Student: The target is ribosomal protein YlxQ from Eubacteriales.

Target sequence: MVDSKISNLLGLAMRAGNIVSGEETCKKELKKSLYLVIVAEDASNNTKKVFSDKCSYYNVPLKFMGTKDALGHCIGKTSRATIGIKDKKLATVLLNCMNHIDICP

Starting binder: MEEYREVQAKLESLSPGKRIPYLQLLILMAELELQIKQREARRNDSPAARAKVAYYRALFRMYQRMMRRVERAQQ

Folding the sequences together gives this model.
């Protein structure tokens, strides 16, 4: 389940060109161009481990949220295990929303 | 002033089809930040808290004005 405000941000960001999706693309972009990685909670254990290790190495925030189907739906795609955020301002807003999700109805 | 120039430069660098989605994103981000700052100010009113509310309100309004301009230019 993805909060409606976060879903809306992700959809707009995809149309604006500020999101990459898919495991291989996110791995390639992580080094210097990603400011946040979101991994589906139902992603495989291998996927979770790979991104946990890489995000730690490159000092990129990592959040686990939603399902593969929910993340794909947010950005107008089919099932997606990973989403990468290319914009620092957007990453900050998303993290703030995720930290306050229990306050949002 | 600096935020306006940065956004205007970004808009000019974007293809026409990307400009409205980009401004929609900025407007939503500013609206969410404004809501957060307003809640913080209600809990702990202070000059600093009021300044942050004023900043994000101004940013939200600025992005809306920029959006109206872009929309007119694309009609």
């Amino acid at each position: 389940m993805v909060d409606s405000k976060i879903s809306n941000l992700l959809g707009l960001a995809m149309r604006a060109g500020n999101i990459v999706s898919g495991e291989e693309t996110c791995k390639k972009e992580l080094k210097k161009s990603l400011y946040l990685v979101i991994v589906a909670e139902d992603a495989s254990n291998n996927t979770k481990k790979v991104f946990s290790d890489k995000c730690s190495y490159y000092n990129v925030p990592l959040k686990f949220m939603g399902t593969k189907d929910a993340l794909g739906h947010c950005i107008g795609k089919t099932s997606r295990a990973t989403i990468g955020i290319k914009d620092k301002k957007l990453a900050t807003v998303l993290l703030n929303c995720m930290n306050h999700i229990d306050i949002c109805p | 002033m600096e935020e306006y120039r940065e956004v205007q430069a970004k808009l000019e660098s974007l293809s026409p089809g990307k400009r409205i989605p980009y401004l929609q994103l900025l407007i939503l981000m500013a609206e969410l930040e404004l809501q957060i700052k307003q809640r913080e100010a209600r809990r702990n009113d202070s000059p600093a808290a009021r300044a942050k509310v004023a900043y994000y309100r101004a940013l939200f309004r600025m992005y809306q004005r920029m959006m109206r301009r872009v929309e007119r230019a694309q009609q």

Tutor: Every structure and outcome here is a computed prediction, not a laboratory measurement.

Student: Does Q35W reduce the binder's affinity for the target?

Tutor: No, predicted affinity stays about the same. Gln35, on the binder's second helix, only grazes the target's Lys5, and tryptophan finds no lasting partner despite its size. The starting design remains our reference, the best design so far, on which each step is built and judged.

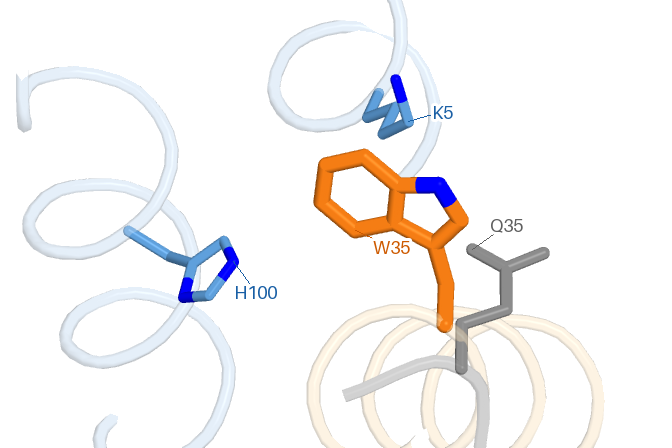
Q35W near target Lys5 and His100, with the old side chain gray, the new one orange and target residues blue. Dashes in these pictures mark polar contacts in a single prediction; some don't hold up in repeat predictions, and the text doesn't count them.

Student: Which direction does binding move with Q24I?

Tutor: Sharply downward, in the prediction. The binder's Gln24, also on helix 2, rests against the target's Leu12, but with isoleucine the binder cannot be placed reliably. Branching next to the backbone may fit poorly here, though there are no dependable new contacts to check that against.

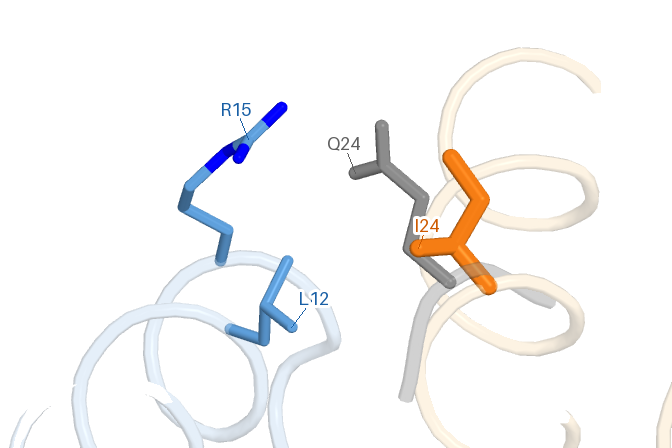
Q24I with target Leu12 and Arg15.

Student: What's the binding verdict on I36E?

Tutor: Favorable: much stronger predicted binding, so this becomes the reference. On helix 2, Ile36 brushed the target's Asn96, while Glu36 brushes its His100. Elsewhere, binder Tyr22 gains packing against target Ala16, and binder Leu25 against target Leu90. The binder's Glu33 loses its hydrogen bond to target Asn96, and its Arg39 leaves target Ile103. Glutamate may suit this peripheral spot and let the helix settle better, but its own faint contact hardly explains so large a gain.

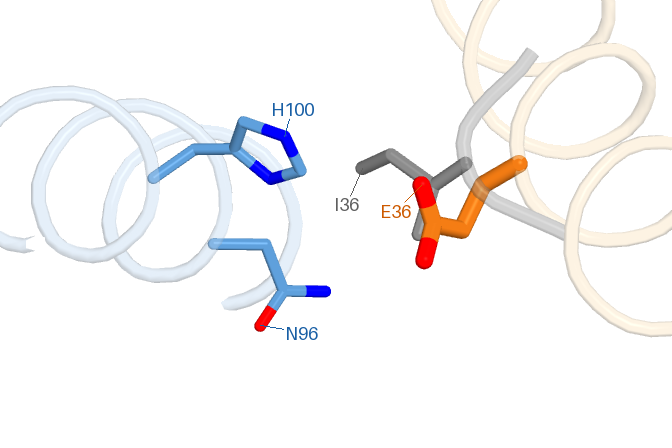
I36E with target Asn96 and His100.

Student: Does L14N+L28H+L32A reduce affinity?

Tutor: Yes, predicted affinity falls greatly. In a binder loop, position 14 loses its light touch on target Ala16. On helix 2, Leu28 lay against the target's Asn8, Leu9 and Leu12, and histidine keeps only the leucines. Ala32 gives up Leu32's packing against target Lys5 and Leu9. New salt bridges, from binder Glu6 and Lys10 to target Lys89 and Asp87 respectively, do not compensate. Lost hydrophobic packing is a likely cause, but no single substitution can be blamed.

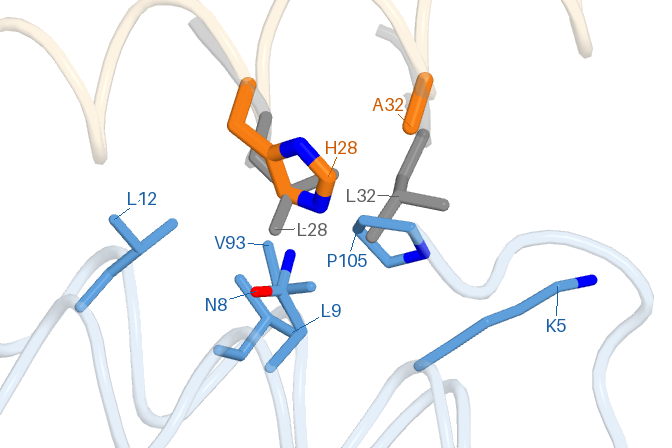
L28H+L32A with target residues including Lys5, Asn8, Leu9 and Leu12.

Student: Which way does binding move with E71R?

Tutor: Nowhere; the prediction stays essentially flat. Position 71, on the binder's third helix, makes no sustained contact with the target with either charge. Binder Leu25 loses its packing against target Leu90 at no evident cost, and the reference keeps Glu71.

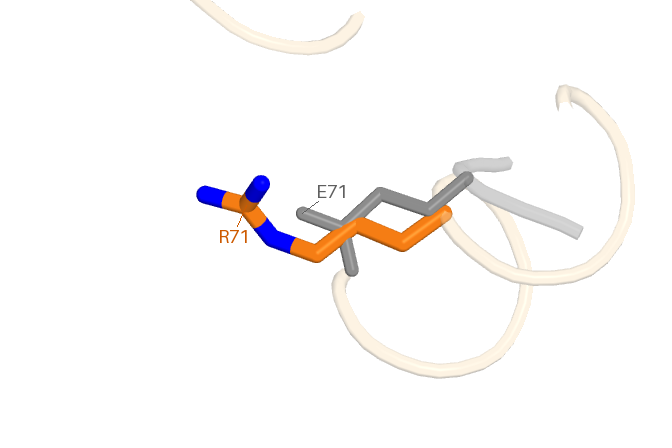
E71R, with no target residue near enough to draw.

Student: What's the verdict on P21D+Y22F+E36N?

Tutor: Unfavorable: weaker modelled binding. Early in helix 2, Pro21 sat against the target's Arg15 and Ala16. Aspartate keeps Arg15 and forms a salt bridge with it, but loses Ala16, as does binder position 22 on becoming phenylalanine. Asn36 skims target Asn96 instead of His100. Uncovering Ala16 may cost more than the charge pair returns, although the loss of Glu36 could also matter.

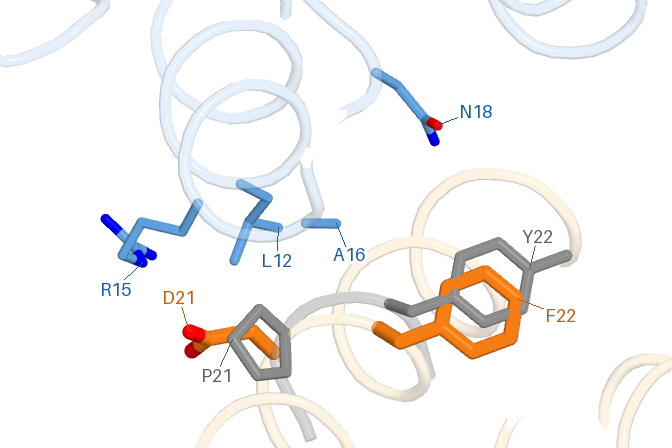
P21D+Y22F with target Leu12, Arg15, Ala16 and Asn18.

Student: Does Q24Y lower affinity?

Tutor: Yes, it is predicted to. Tyrosine lies against the target's Leu12 just as glutamine does, so the contacts alone don't explain the drop. Taken with isoleucine, it suggests that this position dislikes bulky or rigid shapes.

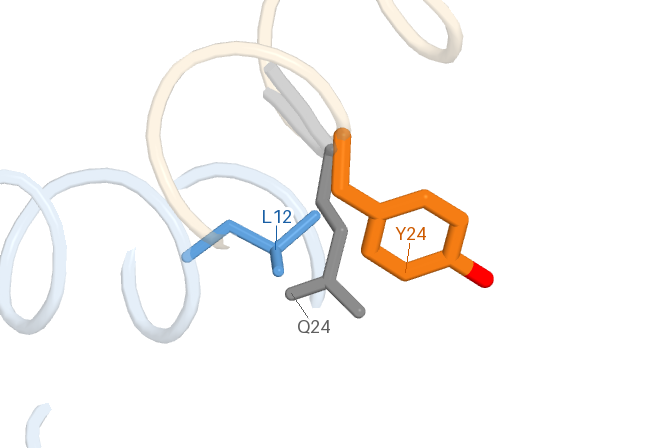
Q24Y with target Leu12.

Student: Where does Q24P take binding?

Tutor: Far downward, by the prediction. Proline loses the contact with target Leu12, and the binder adopts a different pose. Proline lacks the backbone hydrogen needed for helical hydrogen bonding, so it may distort helix 2 here, further in than Pro21.

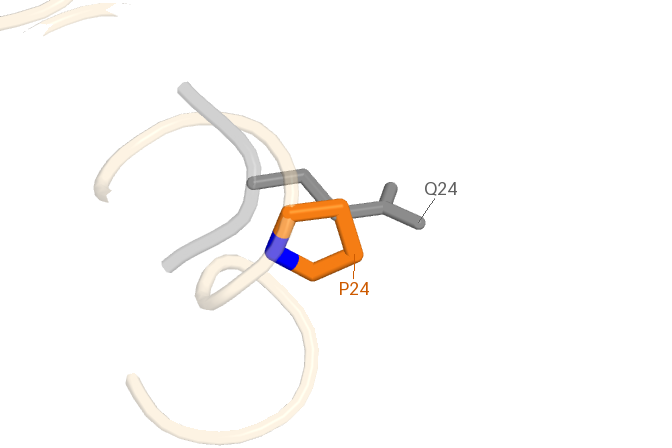
Q24P, with the reference binder overlaid on the variant's pose and no target residue near enough to draw.

Student: What's the binding verdict on L25V?

Tutor: Unfavorable: much weaker predicted binding. Leu25, on helix 2, nestles among the target's Leu12, Ala13 and Leu90. Valine keeps Leu12 and Ala13 but no longer reaches Leu90. Binder Tyr22 also comes off target Ala16, and binder Leu32 off target Leu9. Being hydrophobic is apparently not enough, and leucine's length and shape may help seat the whole helix.

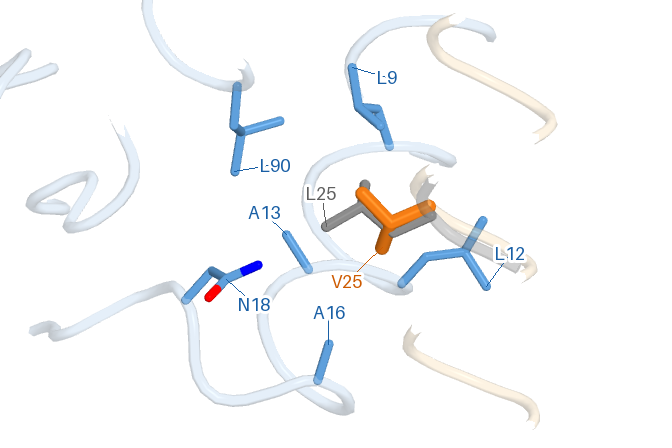
L25V with target residues including Leu12, Ala13 and Leu90.

Student: Does E3D reduce affinity?

Tutor: No, computed affinity is left about as it is. Glu3, on the binder's first helix, forms a salt bridge with target Lys89, which the shorter aspartate does not maintain. That bridge seems to contribute little, as is common for charge pairs exposed to water. The reference is unchanged.

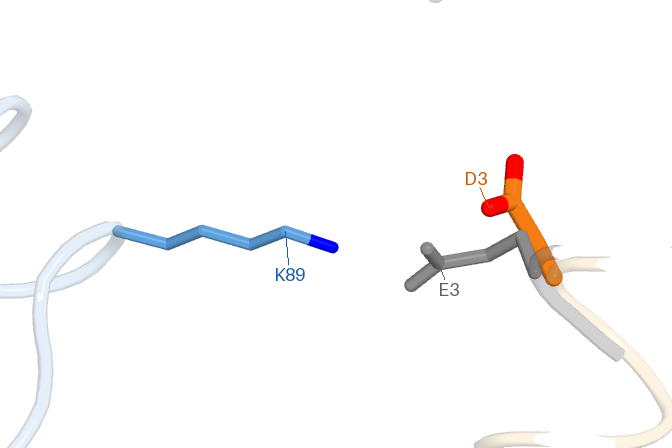
E3D with target Lys89.

Student: Which direction does binding move with K18F+P21L+Y22Q?

Tutor: Downward, in the prediction. The binder's Lys18, Pro21 and Tyr22 all press against target Ala16 from the start of helix 2. Afterwards, Phe18 only grazes target Arg15, Leu21 packs against that arginine alone, and Gln22 lightly meets target Ala16 and Asn18. Binder Leu28 also loses target Leu12. A looser fit around Ala16 is a plausible cause, but this step cannot separate the substitutions.

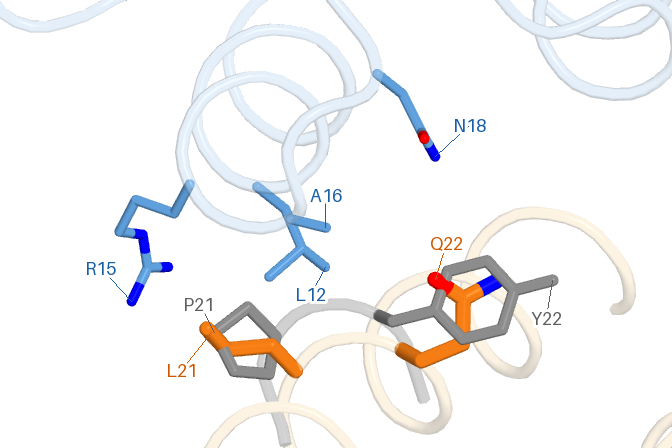
P21L+Y22Q with target Leu12, Arg15, Ala16 and Asn18.

Student: What's the verdict on L25T?

Tutor: Unfavorable: binding is expected to weaken. Leucine's close fit against target Leu12, Ala13 and Leu90 gives way to glancing contacts, and binder Tyr22 leaves target Ala16. Threonine, like valine, is short and branches near the backbone, so both probably underfill the site. It loses less than valine, perhaps because binder Glu6 gains a salt bridge to target Lys89 and binder Glu33 a hydrogen bond to target Asn96.

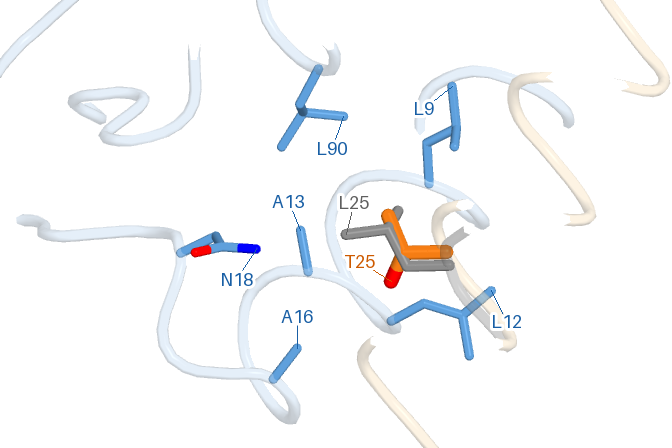
L25T with target residues including Leu9, Leu12, Ala13 and Leu90.

Student: Does Q24M cost the binder any affinity?

Tutor: No, predicted affinity holds roughly level, and the reference keeps Gln24. Methionine preserves the packing against target Leu12. Like glutamine, it is flexible and unbranched near the backbone, which suggests that shape matters more than polarity here.

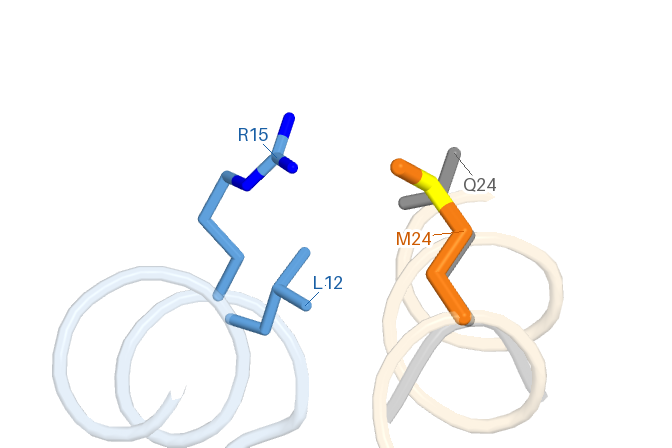
Q24M with target Leu12 and Arg15.

Student: Which way does P21K move binding?

Tutor: Downward, as modelled. Lysine still meets the target's Arg15 and Ala16, and binder Lys18 gains a hydrogen bond to that arginine's backbone. However, binder Tyr22 loses target Ala16, and binder Arg39 comes close to the similarly charged target Lys5. Proline's compact ring may position this end of the helix better than a long chain does.

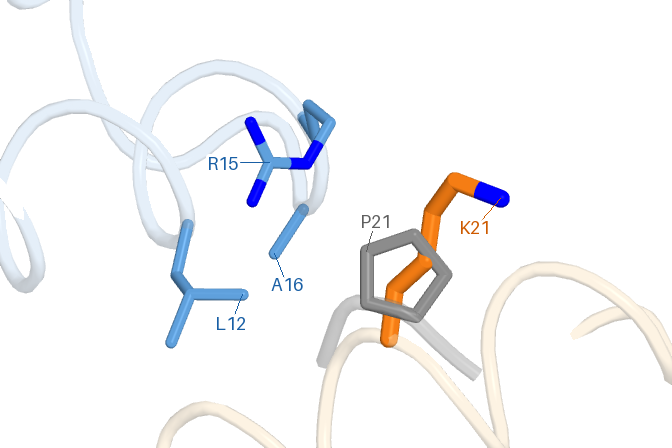
P21K with target Leu12, Arg15 and Ala16.

Student: What's the binding verdict on K18Y+L25Y+M29E?

Tutor: Unfavorable: far weaker predicted binding, with no trustworthy placement of the binder. In the reference, Lys18 contacts target Ala16, Leu25 fits against target Leu12, Ala13 and Leu90, and Met29 covers target Leu90 and Val93. Tyr25 might crowd that patch and Glu29 might bury a charge in it, but neither effect is isolated.

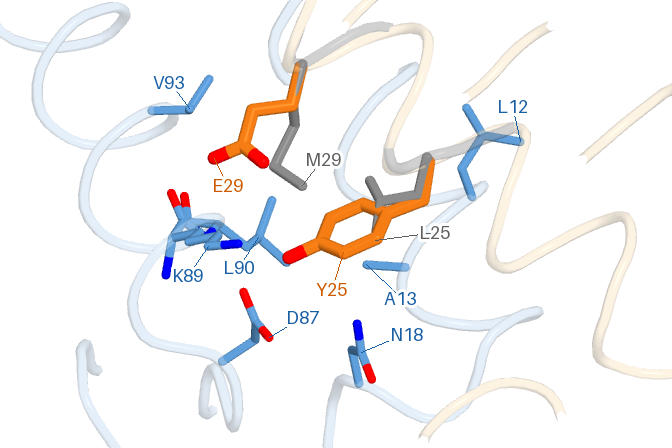
L25Y+M29E overlaid on the reference pose, with target residues including Leu12, Ala13, Leu90 and Val93.

Student: Does P21E reduce affinity?

Tutor: Yes, computed affinity drops. Glutamate stays against target Arg15 but loses Ala16. Binder Tyr22 also leaves that alanine, and binder Leu25 leaves target Leu90. Since both charges fare worse at position 21, the likelier problem is losing proline's shape.

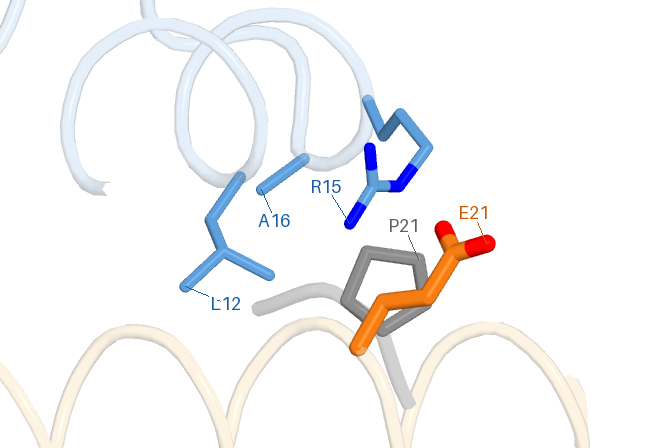
P21E with target Leu12, Arg15 and Ala16.

Student: Which direction does binding move with E33N?

Tutor: Upward, in the prediction, so E33N joins I36E in the reference. Glu33, on helix 2, lay against target Val93, whereas asparagine only brushes it. Removing a charge from beside a hydrophobic side chain may help, though no new contact accounts for the gain.

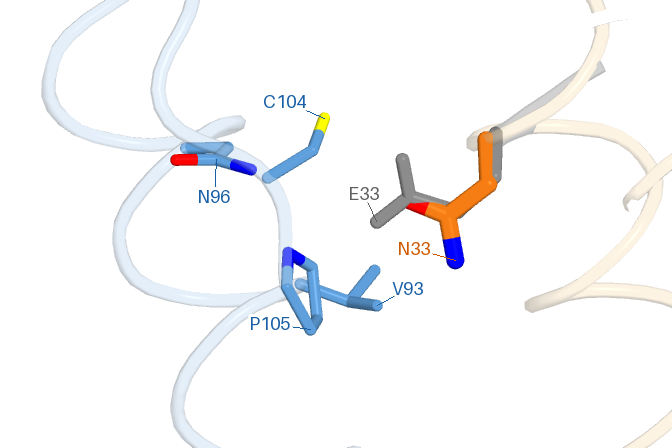
E33N with target Val93, Asn96, Cys104 and Pro105.

Student: What's the verdict on V7A+G17E+I27T?

Tutor: Favorable: stronger predicted binding, and all three substitutions enter the reference. Binder position 7 is on helix 1, and 17 and 27 are on helix 2. None holds a steady contact with the target before or after, and binder Glu3 loses its salt bridge to target Lys89. The contacts don't explain the improvement. It may come from the binder's own fold, and it can only be credited to the group.

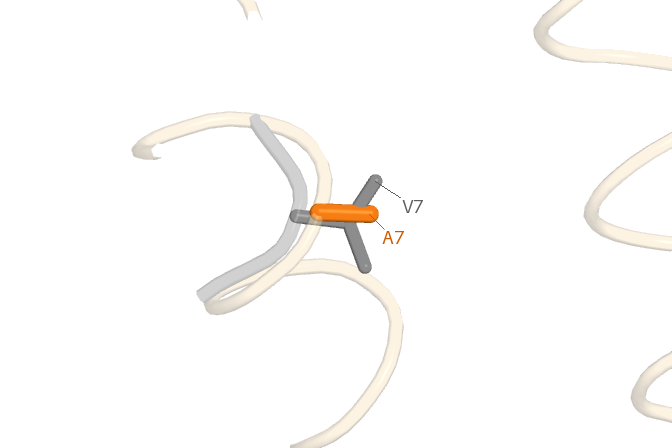
V7A, with no target residue near enough to draw.

Student: Does N33R reduce affinity?

Tutor: Yes, it lowers predicted affinity, so Asn33 stays. Either side chain just skims target Val93. With arginine, binder Leu25 loses packing against target Asn18, and separating binder Arg39 from the like charge of target Lys5 brings no net benefit. As asparagine outperforms both glutamate and arginine, a small, neutral side chain may suit this spot.

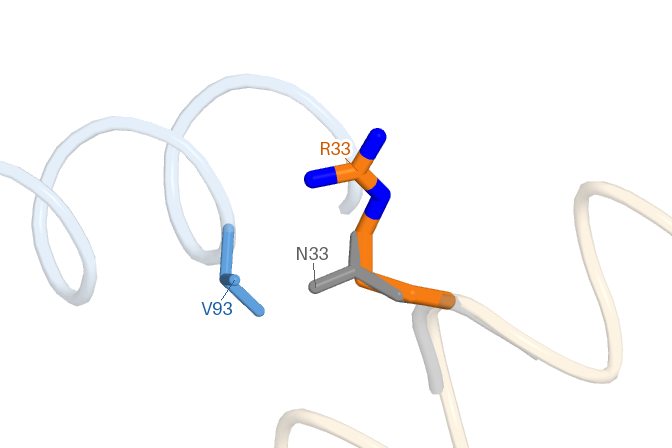
N33R with target Val93.

Student: Which design is best overall?

Tutor: The one carrying V7A+G17E+I27T+E33N+I36E. It is predicted to bind far better than the start, and its interface is modelled with confidence.

Its sequence is: MEEYREAQAKLESLSPEKRIPYLQLLTLMAELNLQEKQREARRNDSPAARAKVAYYRALFRMYQRMMRRVERAQQ

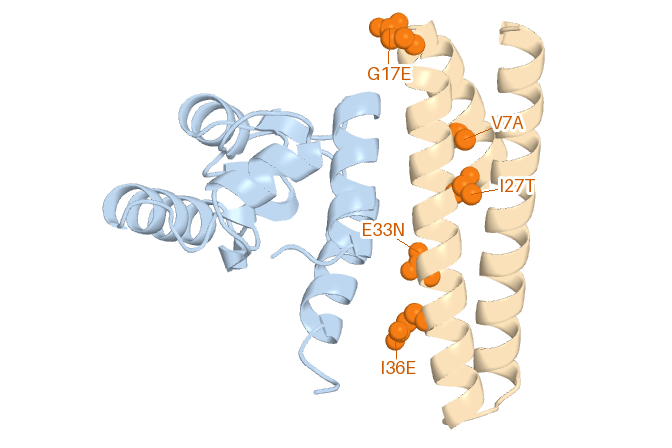
The whole final complex, with the target pale blue, the binder pale orange and side chains that differ from the start as orange spheres.

Student: So what does this target want from a binder?

Tutor: The predictions favor a helix with a well-fitted hydrophobic face. The binder's Leu25 sits against target Leu12, Ala13, Asn18 and Leu90, and its Leu28 against target Asn8, Leu9 and Leu12. Binder Met29 covers target Leu90 and Val93, while binder Leu32 meets target Lys5 and Leu9. The case for leucine is clearest at 25, where shorter, branched replacements lose ground. Positions 28, 29 and 32 change only in groups, so their individual needs are less certain.

Near the start of that helix, the predictions favor keeping Pro21 against target Arg15 and Ala16, with binder Lys18 alongside. At binder position 24, they favor flexible glutamine or methionine against target Leu12, and disfavor isoleucine, tyrosine and proline. Salt bridges to target Lys89 or Arg15 look like poor substitutes for packing. The predicted gains come from leaving the hydrophobic face intact and adjusting its surroundings on the binder: neutral asparagine at 33, glutamate instead of isoleucine at 36, and V7A+G17E+I27T away from direct contact.